A nanobody against a Streptomyces 4a-hydroxytetrahydrobiopterin dehydratase

The starting design is a 119-residue nanobody that lays its three CDRs and part of its framework against a mostly helical face of the target, 4a-hydroxytetrahydrobiopterin dehydratase from an unclassified Streptomyces. All structures and effects on binding here are a prediction model's judgments, not measurements.

Target sequence: MPSEPLSQKEIEDRLRELPGWSFEDDRIHRTYRLGSHRAAGAFVAHVCVVQDELNHHSDLTLGYDTVRLAVNSHDAGGRVTEKDFALAERVQALAPAHGAH

Starting nanobody: EVQLVESGGGVVQPGGSLRLSCAASGSIPSDNYMAWYRQAPGKQRELVALIDSEGDANSADSVKGRFTISRVNAKDTVYLQMNSLRPEDTALYYCYMFPFGGGGILVYWGQGTLVTVSS

This is the structural model for those sequences.
């Protein structure tokens, strides 16, 4: 079943529980900083595993020592849904052990 | 296929120490990440520590300074040294491996070893 788009207020409420995540241009997004290029690569690899498990994928950008995620739900007309927050929450839980800030 | 077998769990008093081991066998990729997850009753599974094939390691903030992950590649074994244990460290601890590079690549889980920290 496609997820229903969240309202602006619902998105703002959910973002209060996700420090570092923001909403812009109908996407939620965050940039993580890692201690090295290899650490950033490891974080991307692990995020890919999580995205495949959820069958929900973000735009991932690997910089030298950064990883940016930006995501919404294509099957909801390019709007933010609960699936986007489920992904963000899973990624946020990985960050400490990777040293991602 | 890779198989991961954990050992070393048990009951320990607060402030005590335990060392967990995870032996990997099978078709082990030469470049991989090994990790420990834990799951306490009623909580989501939490990534605790991660180490790459070159020995670069990091731990979650909640255990930093107390838990140290290490590995011996010649034995295909990863360890978790847990010091200054607290009741909130009580959980089922899982060994986990993913190859370098993500996207469609199989991950492997152990069966878990139980750590109980109680007086």
């Amino acid at each position: 079943m496609p997820s229903e788009p969240l309202s602006q207020k619902e998105i703002e409420d959910r973002l209060r529980e996700l420090p570092g995540w923001s909403f812009e241009d109908d996407r939620i997004h965050r940039t993580y900083r890692l201690g090295s290029h290899r650490a950033a690569g490891a974080f991307v690899a692990h995020v890919c595993v999580v995205q495949d498990e959820l069958n929900h994928h973000s735009d991932l950008t690997l910089g030298y020592d950064t990883v940016r995620l930006a995501v919404n739900s294509h099957d909801a007309g390019g709007r933010v849904t609960e699936k986007d927050f489920a992904l963000a929450e899973r990624v946020q839980a990985l960050a400490p052990a990777h040293g991602a800030h | 296929e890779v198989q991961l077998v954990e050992s070393g769990g048990g009951v320990v008093q607060p402030g005590g120490s335990l060392r967990l081991s995870c032996a990997a066998s099978g078709s082990i990729p030469s470049d991989n990440y090994m990790a420990w997850y834990r799951q306490a009753p009623g909580k989501q599974r939490e990534l605790v520590a991660l180490i790459d094939s070159e020995g670069d390691a990091n731990s979650a903030d909640s255990v930093k300074g107390r838990f140290t992950i290490s590995r011996v590649n010649a034995k295909d074994t990863v360890y978790l040294q847990m010091n200054s244990l607290r009741p909130e460290d009580t959980a089922l601890y899982y060994c986990y491996m993913f190859p370098f590079g993500g996207g469609g690549i199989l991950v492997y889980w152990g069966q878990g070893t139980l750590v109980t920290v109680s007086s």

Numbering runs sequentially along each chain and follows no antibody scheme. At the centre of the site is target His46, which hydrogen bonds with the nanobody's framework Tyr37 and CDR3 Tyr96, the latter also packing against it. Further along CDR3, Phe98 rests on target Ala45 and His46, and Val107 on target Val49. In CDR1, Tyr33 covers target Ala42, and Asp31 forms a salt bridge with target Arg38. Near the target's C terminus, framework Leu47 meets target Leu94 and Ala97, while CDR2 sets Leu50 against target His98 and Asn58 against target Ala97.

Every edit is to the nanobody, and each design is built on and compared with the template, meaning the best design so far.

1. With p.Tyr33Met/p.Tyr96Pro, predicted affinity falls. In the template these tyrosines cover target Ala42 and His46; the variant cannot be placed reliably, so its contacts are unknown. Proline has neither the aromatic ring nor the hydroxyl that meets the histidine, and may distort the base of CDR3, though the methionine could share the blame.

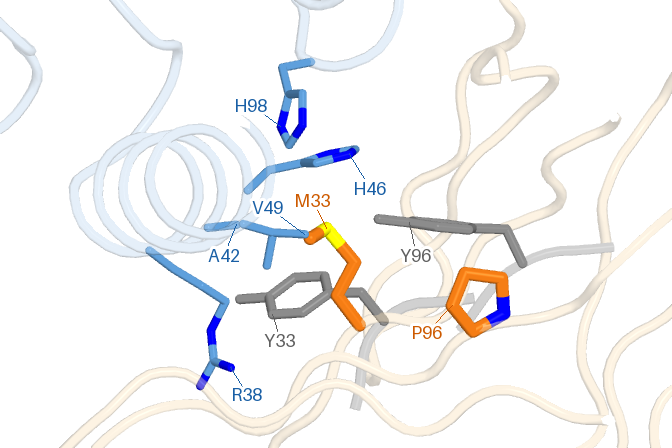
The edits p.Tyr33Met/p.Tyr96Pro, with old side chains in gray, new ones in orange, and target residues including Ala42 and His46 in blue. Throughout, dashed lines are the polar contacts of just the one model drawn; the text goes by what most predictions agree on, which may be fewer bonds.

2. The p.Ser59Phe/p.Phe98Asp design is predicted to bind worse. Ser59 in CDR2 only grazes target Pro96 and Ala97, whereas Phe98 sits on target Ala45 and His46. No dependable arrangement emerges for the variant, but burying a carboxylate beside an alanine methyl would plausibly be costly.

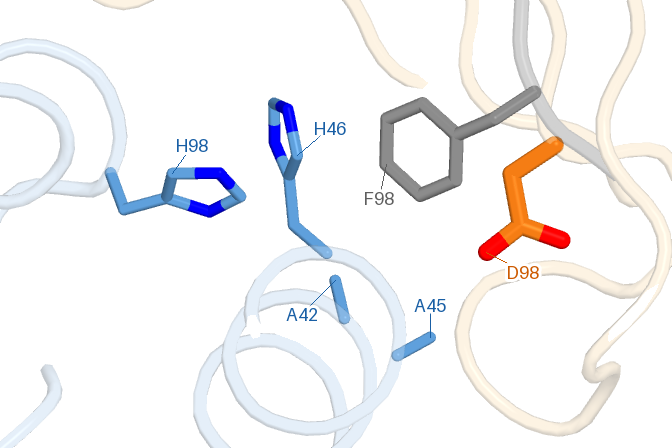
The edit p.Phe98Asp with target Ala42, Ala45, His46 and His98.

3. The single edit p.Val107Trp comes out behind in the prediction. The template's valine makes a compact aliphatic contact with target Val49, and with tryptophan the docking becomes uncertain. The indole is probably too big for that spot.

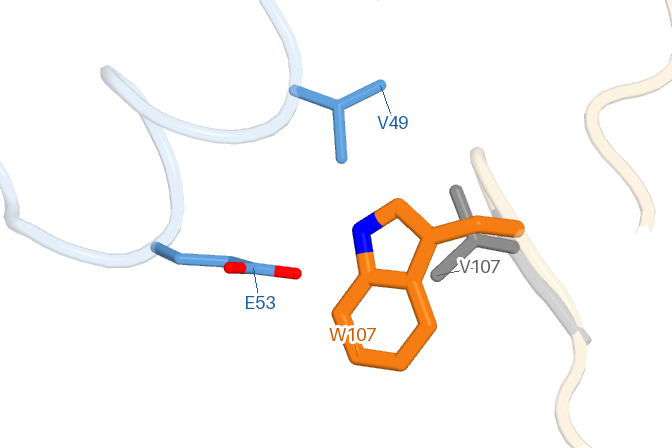
The p.Val107Trp variant laid onto the template's pose, beside target Val49 and Glu53.

4. Predicted affinity is essentially unchanged by p.Asp52Ser/p.Phe100Leu. Position 52 in CDR2 makes no lasting contact with either side chain. In CDR3, Phe100 merely brushes target Arg38, while Leu100 packs against target Ala42, and binder Glu54 gains a salt bridge to Arg38. These new contacts bring no net advantage, and the starting design remains the template.

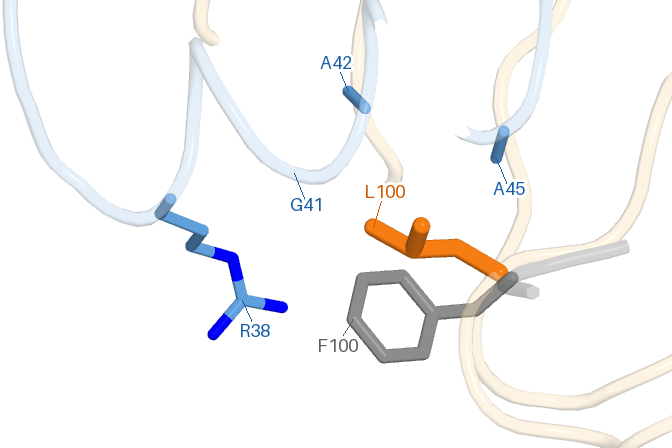
The edit p.Phe100Leu with target Arg38, Gly41, Ala42 and Ala45.

5. For p.Leu50Phe/p.Tyr96Thr, the prediction is weaker binding. The original residues lie against target His98 and His46 respectively, and the variant finds no convincing seat. Threonine is probably too short to replace the tyrosine, and a rigid ring may fit poorly at 50, but the two effects cannot be separated.

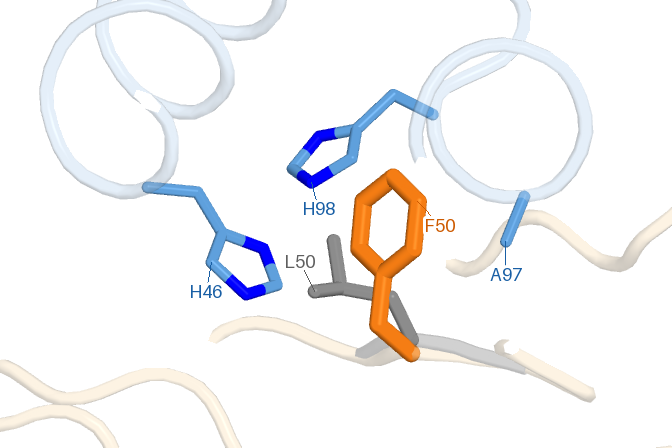
The edit p.Leu50Phe, superimposed on the template's pose, with target His46, Ala97 and His98.

6. Adding one methylene with p.Asp52Glu lowers predicted affinity. Binder Asp52 has no stable partner on the target, and the glutamate variant's placement is unreliable. The contacts do not explain this result.

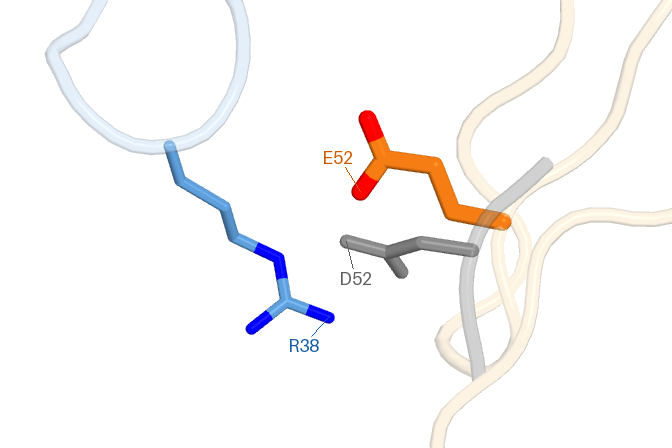
The edit p.Asp52Glu with target Arg38.

7. The pair p.Tyr33Thr/p.Tyr96Phe is predicted to bind worse. Phenylalanine lacks the hydroxyl that bonds to target His46, and threonine offers target Ala42 less nonpolar surface than tyrosine does. Either could matter, but the modelled complex is too uncertain to say.

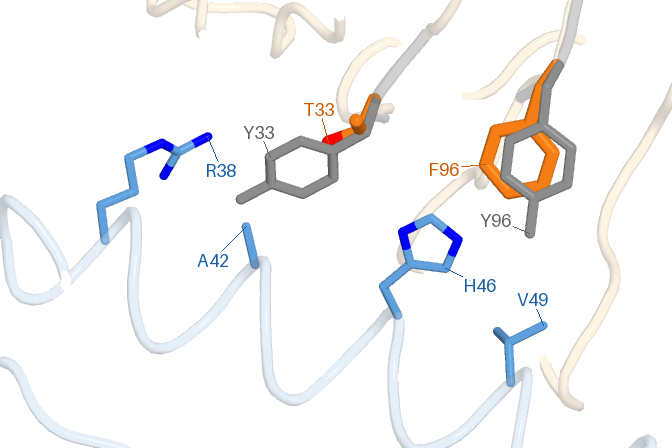
The p.Tyr33Thr/p.Tyr96Phe variant laid onto the template's pose, with target Arg38, Ala42, His46 and Val49.

8. With p.Ala57Gly, predicted affinity rises. Neither alanine nor glycine at this CDR2 position keeps a contact with the target, so the effect is presumably indirect. Glycine's backbone freedom might help the neighbouring binder Asn58 settle. This design becomes the template.

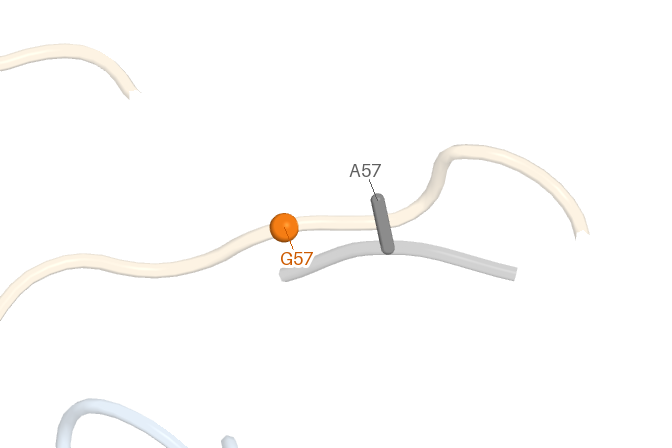
The edit p.Ala57Gly, with no target residue near enough to draw.

9. The p.Asn58Val/p.Val107Tyr design comes out far behind in the prediction. It alters the residues touching target Ala97 and Val49, and no trustworthy pose results. Tyrosine may crowd position 107, as suspected for tryptophan, while valine replaces the polar amide at 58 with a branched hydrocarbon.

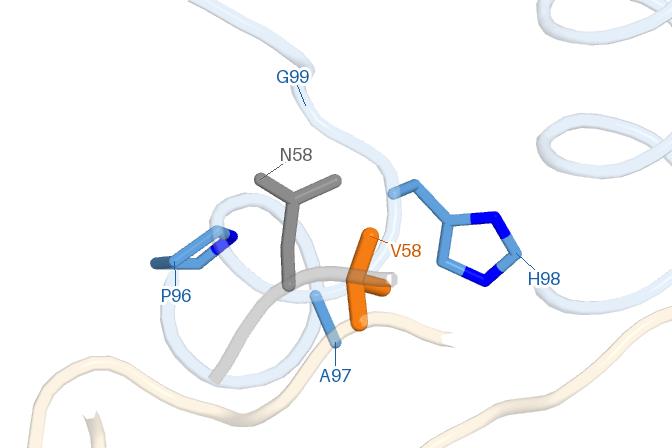
The edit p.Asn58Val with target Pro96, Ala97, His98 and Gly99.

10. The p.Tyr33Val/p.Phe98Leu design is predicted to bind better. In the current template, Phe98 packs only against target His46; Leu98 reaches both Ala45 and His46. Val33, however, just skims target Ala42, which the tyrosine covered, and binder Phe100 loses a contact with target Gly41. A better fit of leucine to the helix may outweigh those losses, though neither edit is tested alone. Both are carried forward with Gly57.

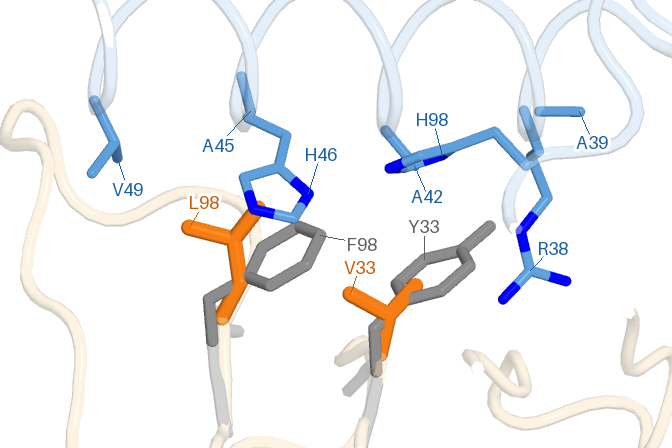
The edits p.Tyr33Val/p.Phe98Leu with target residues including Ala42, Ala45 and His46.

11. Predicted affinity falls steeply with p.Leu50Tyr/p.Leu98Phe. The template's Leu50 lies on target Ala97 and His98, and its Leu98 on target Ala45 and His46; with rings in both places, the binding mode is unresolved. Earlier templates accommodate Phe98, which casts suspicion on Tyr50, although Phe98 may also pair badly with Val33.

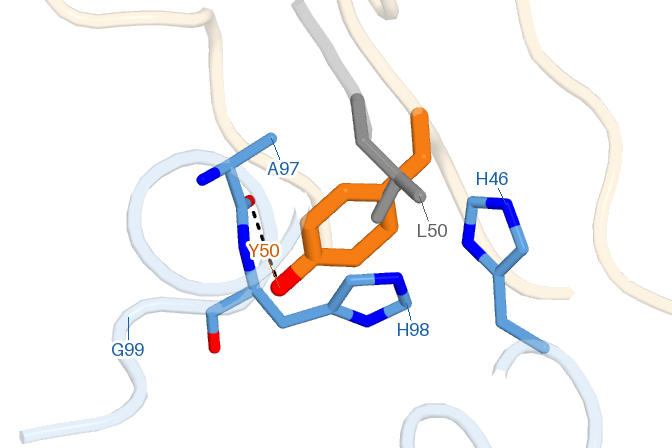
The edit p.Leu50Tyr with target His46, Ala97, His98 and Gly99.

12. On its own, p.Leu50Gly is predicted to bind much worse. It removes the side chain that covers target Ala97 and His98, and the nanobody no longer docks convincingly. That hydrophobic packing appears important, though glycine could also loosen the strand.

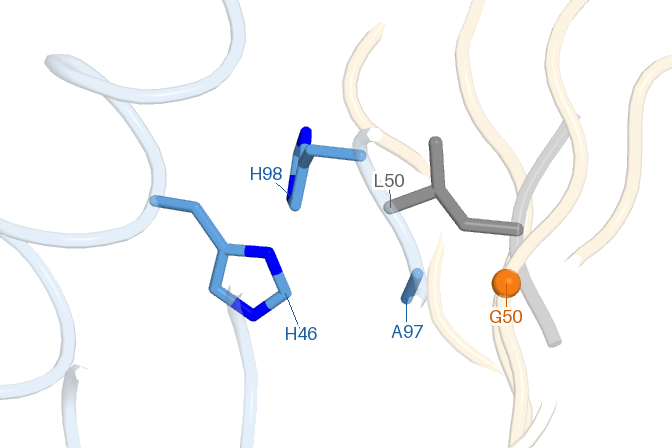
The edit p.Leu50Gly with target His46, Ala97 and His98.

13. The edit p.Asn58Ala brings a large drop in predicted affinity. Asparagine rests against target Ala97, and cutting it back to a methyl leaves the complex poorly defined. Its reach or polarity seems to matter more than that modest contact suggests.

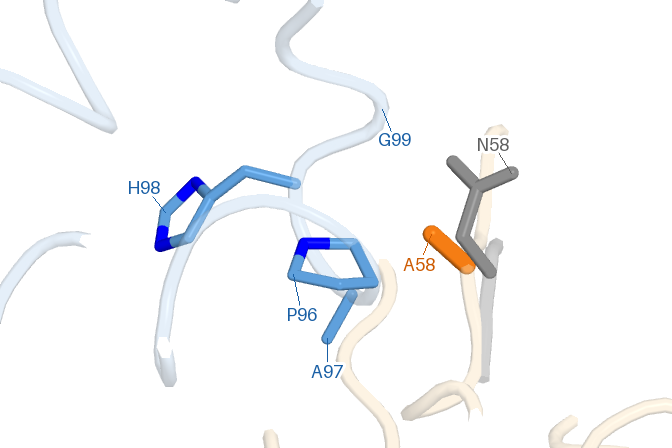
The p.Asn58Ala variant overlaid on the template's pose, with target Pro96 through Gly99.

14. With p.Asp31Tyr/p.Tyr96Ala, the design falls far behind in the prediction. Tyr31 packs against target Arg38 in place of the aspartate's salt bridge. Tyr96, which in this template packs against target His46 without the hydrogen bond, gives way to an alanine with no lasting contact. Binder Leu98 also loses target Ala45, suggesting that the ring at 96 supports its neighbour, although the lost charge pair may contribute to the decline too.

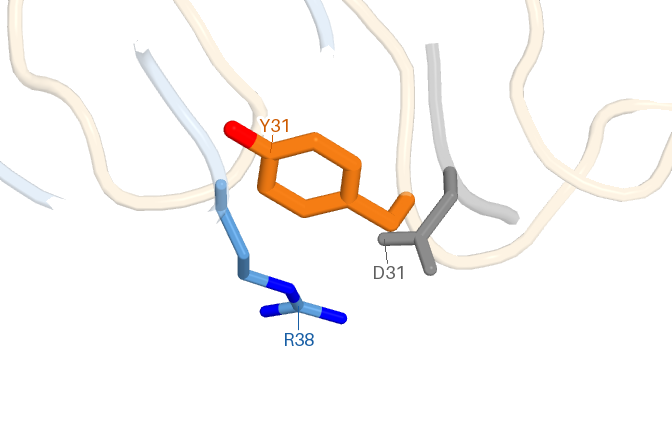
The edit p.Asp31Tyr with target Arg38.

15. The combination p.Asn58Tyr/p.Phe100Ile is predicted to bind far worse. In the template, Asn58 touches target Ala97 and Phe100 lies on target Ala42; where their replacements sit is unclear. Since an aliphatic residue at 100 is tolerated in design 4, and losing Asn58 alone is costly, position 58 is the likelier cause.

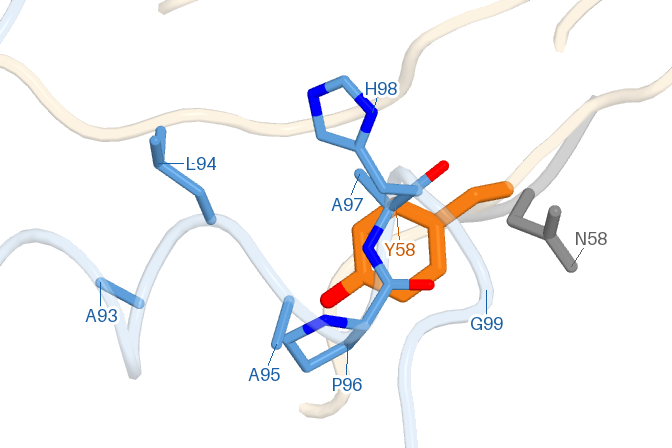
The edit p.Asn58Tyr, placed on the template's pose, with target Ala93 through Gly99.

16. Swapping isomers with p.Leu98Ile sends predicted affinity sharply down. Leucine fits against target Ala45 and His46, whereas the isoleucine variant has no well-defined position. Size and hydrophobicity hardly change, so branching next to the backbone probably spoils the fit or the loop's shape.

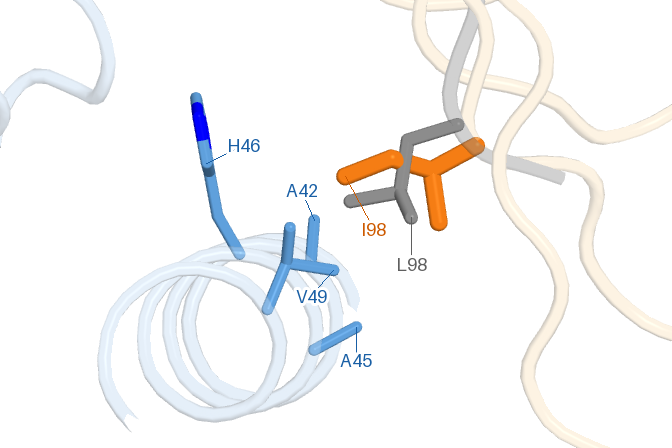
The edit p.Leu98Ile with target Ala42, Ala45, His46 and Val49.

17. The p.Val33Leu/p.Pro99Ala design comes out far ahead in the prediction. The longer Leu33 packs against target Ala42, which valine only skims. Position 99 holds no steady contact before or after, but binder Phe100 moves from target Ala42 to Ala45, where binder Ile105 joins it. Leucine's reach, a CDR3 freed from proline's constraint, or both could drive this repacking. Both edits are kept.

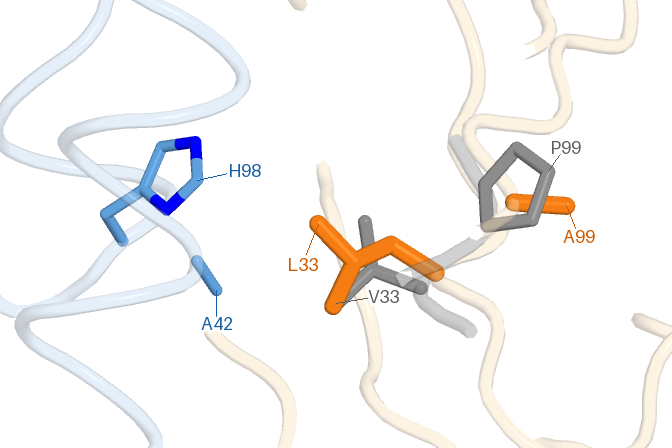
The edits p.Val33Leu/p.Pro99Ala with target Ala42 and His98.

The best design overall is design 17, which differs from the start by p.Tyr33Leu/p.Ala57Gly/p.Phe98Leu/p.Pro99Ala. It is predicted to bind far better than the starting nanobody, and its interface is modelled with confidence.

Final sequence: EVQLVESGGGVVQPGGSLRLSCAASGSIPSDNLMAWYRQAPGKQRELVALIDSEGDGNSADSVKGRFTISRVNAKDTVYLQMNSLRPEDTALYYCYMLAFGGGGILVYWGQGTLVTVSS

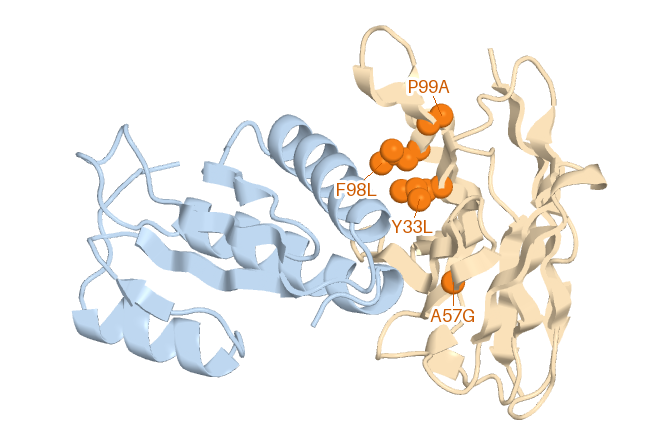
The whole final complex, with the target in pale blue, the nanobody in pale orange and the side chains that differ from the start as orange spheres.

Against this target, the predictions favor closely fitted nonpolar side chains over the helix bearing Ala42, Ala45, His46 and Val49. Alanines leave a shallow surface, so the binder needs the reach to cover it: Leu33 on target Ala42, and Leu98, Phe100 and Ile105 around target Ala45, with a compact Val107 on target Val49. Target His46 is held by a hydrogen bond from binder Tyr37 and by packing from Leu47, Tyr96 and Leu98.

On the target's C-terminal stretch, the favored binder keeps Leu47 against Leu94 and Ala97, Leu50 against Ala97 and His98, Asn58 against Ala97, and Asp61 against Pro96. The starting salt bridge to target Arg38 is not among the final contacts. Away from direct contact, the predictions prefer glycine at binder position 57 and, in company with Leu33, alanine at 99.

The single edits they disfavor are glycine at 50, glutamate at 52, alanine at 58, isoleucine at 98 and tryptophan at 107. Paired edits also argue, less directly, against replacing Tyr96, putting a ring at 50 or placing an acid at 98. Overall, the predictions favor leucines at binder positions 33, 50 and 98, with Tyr96 and Asn58 left in place.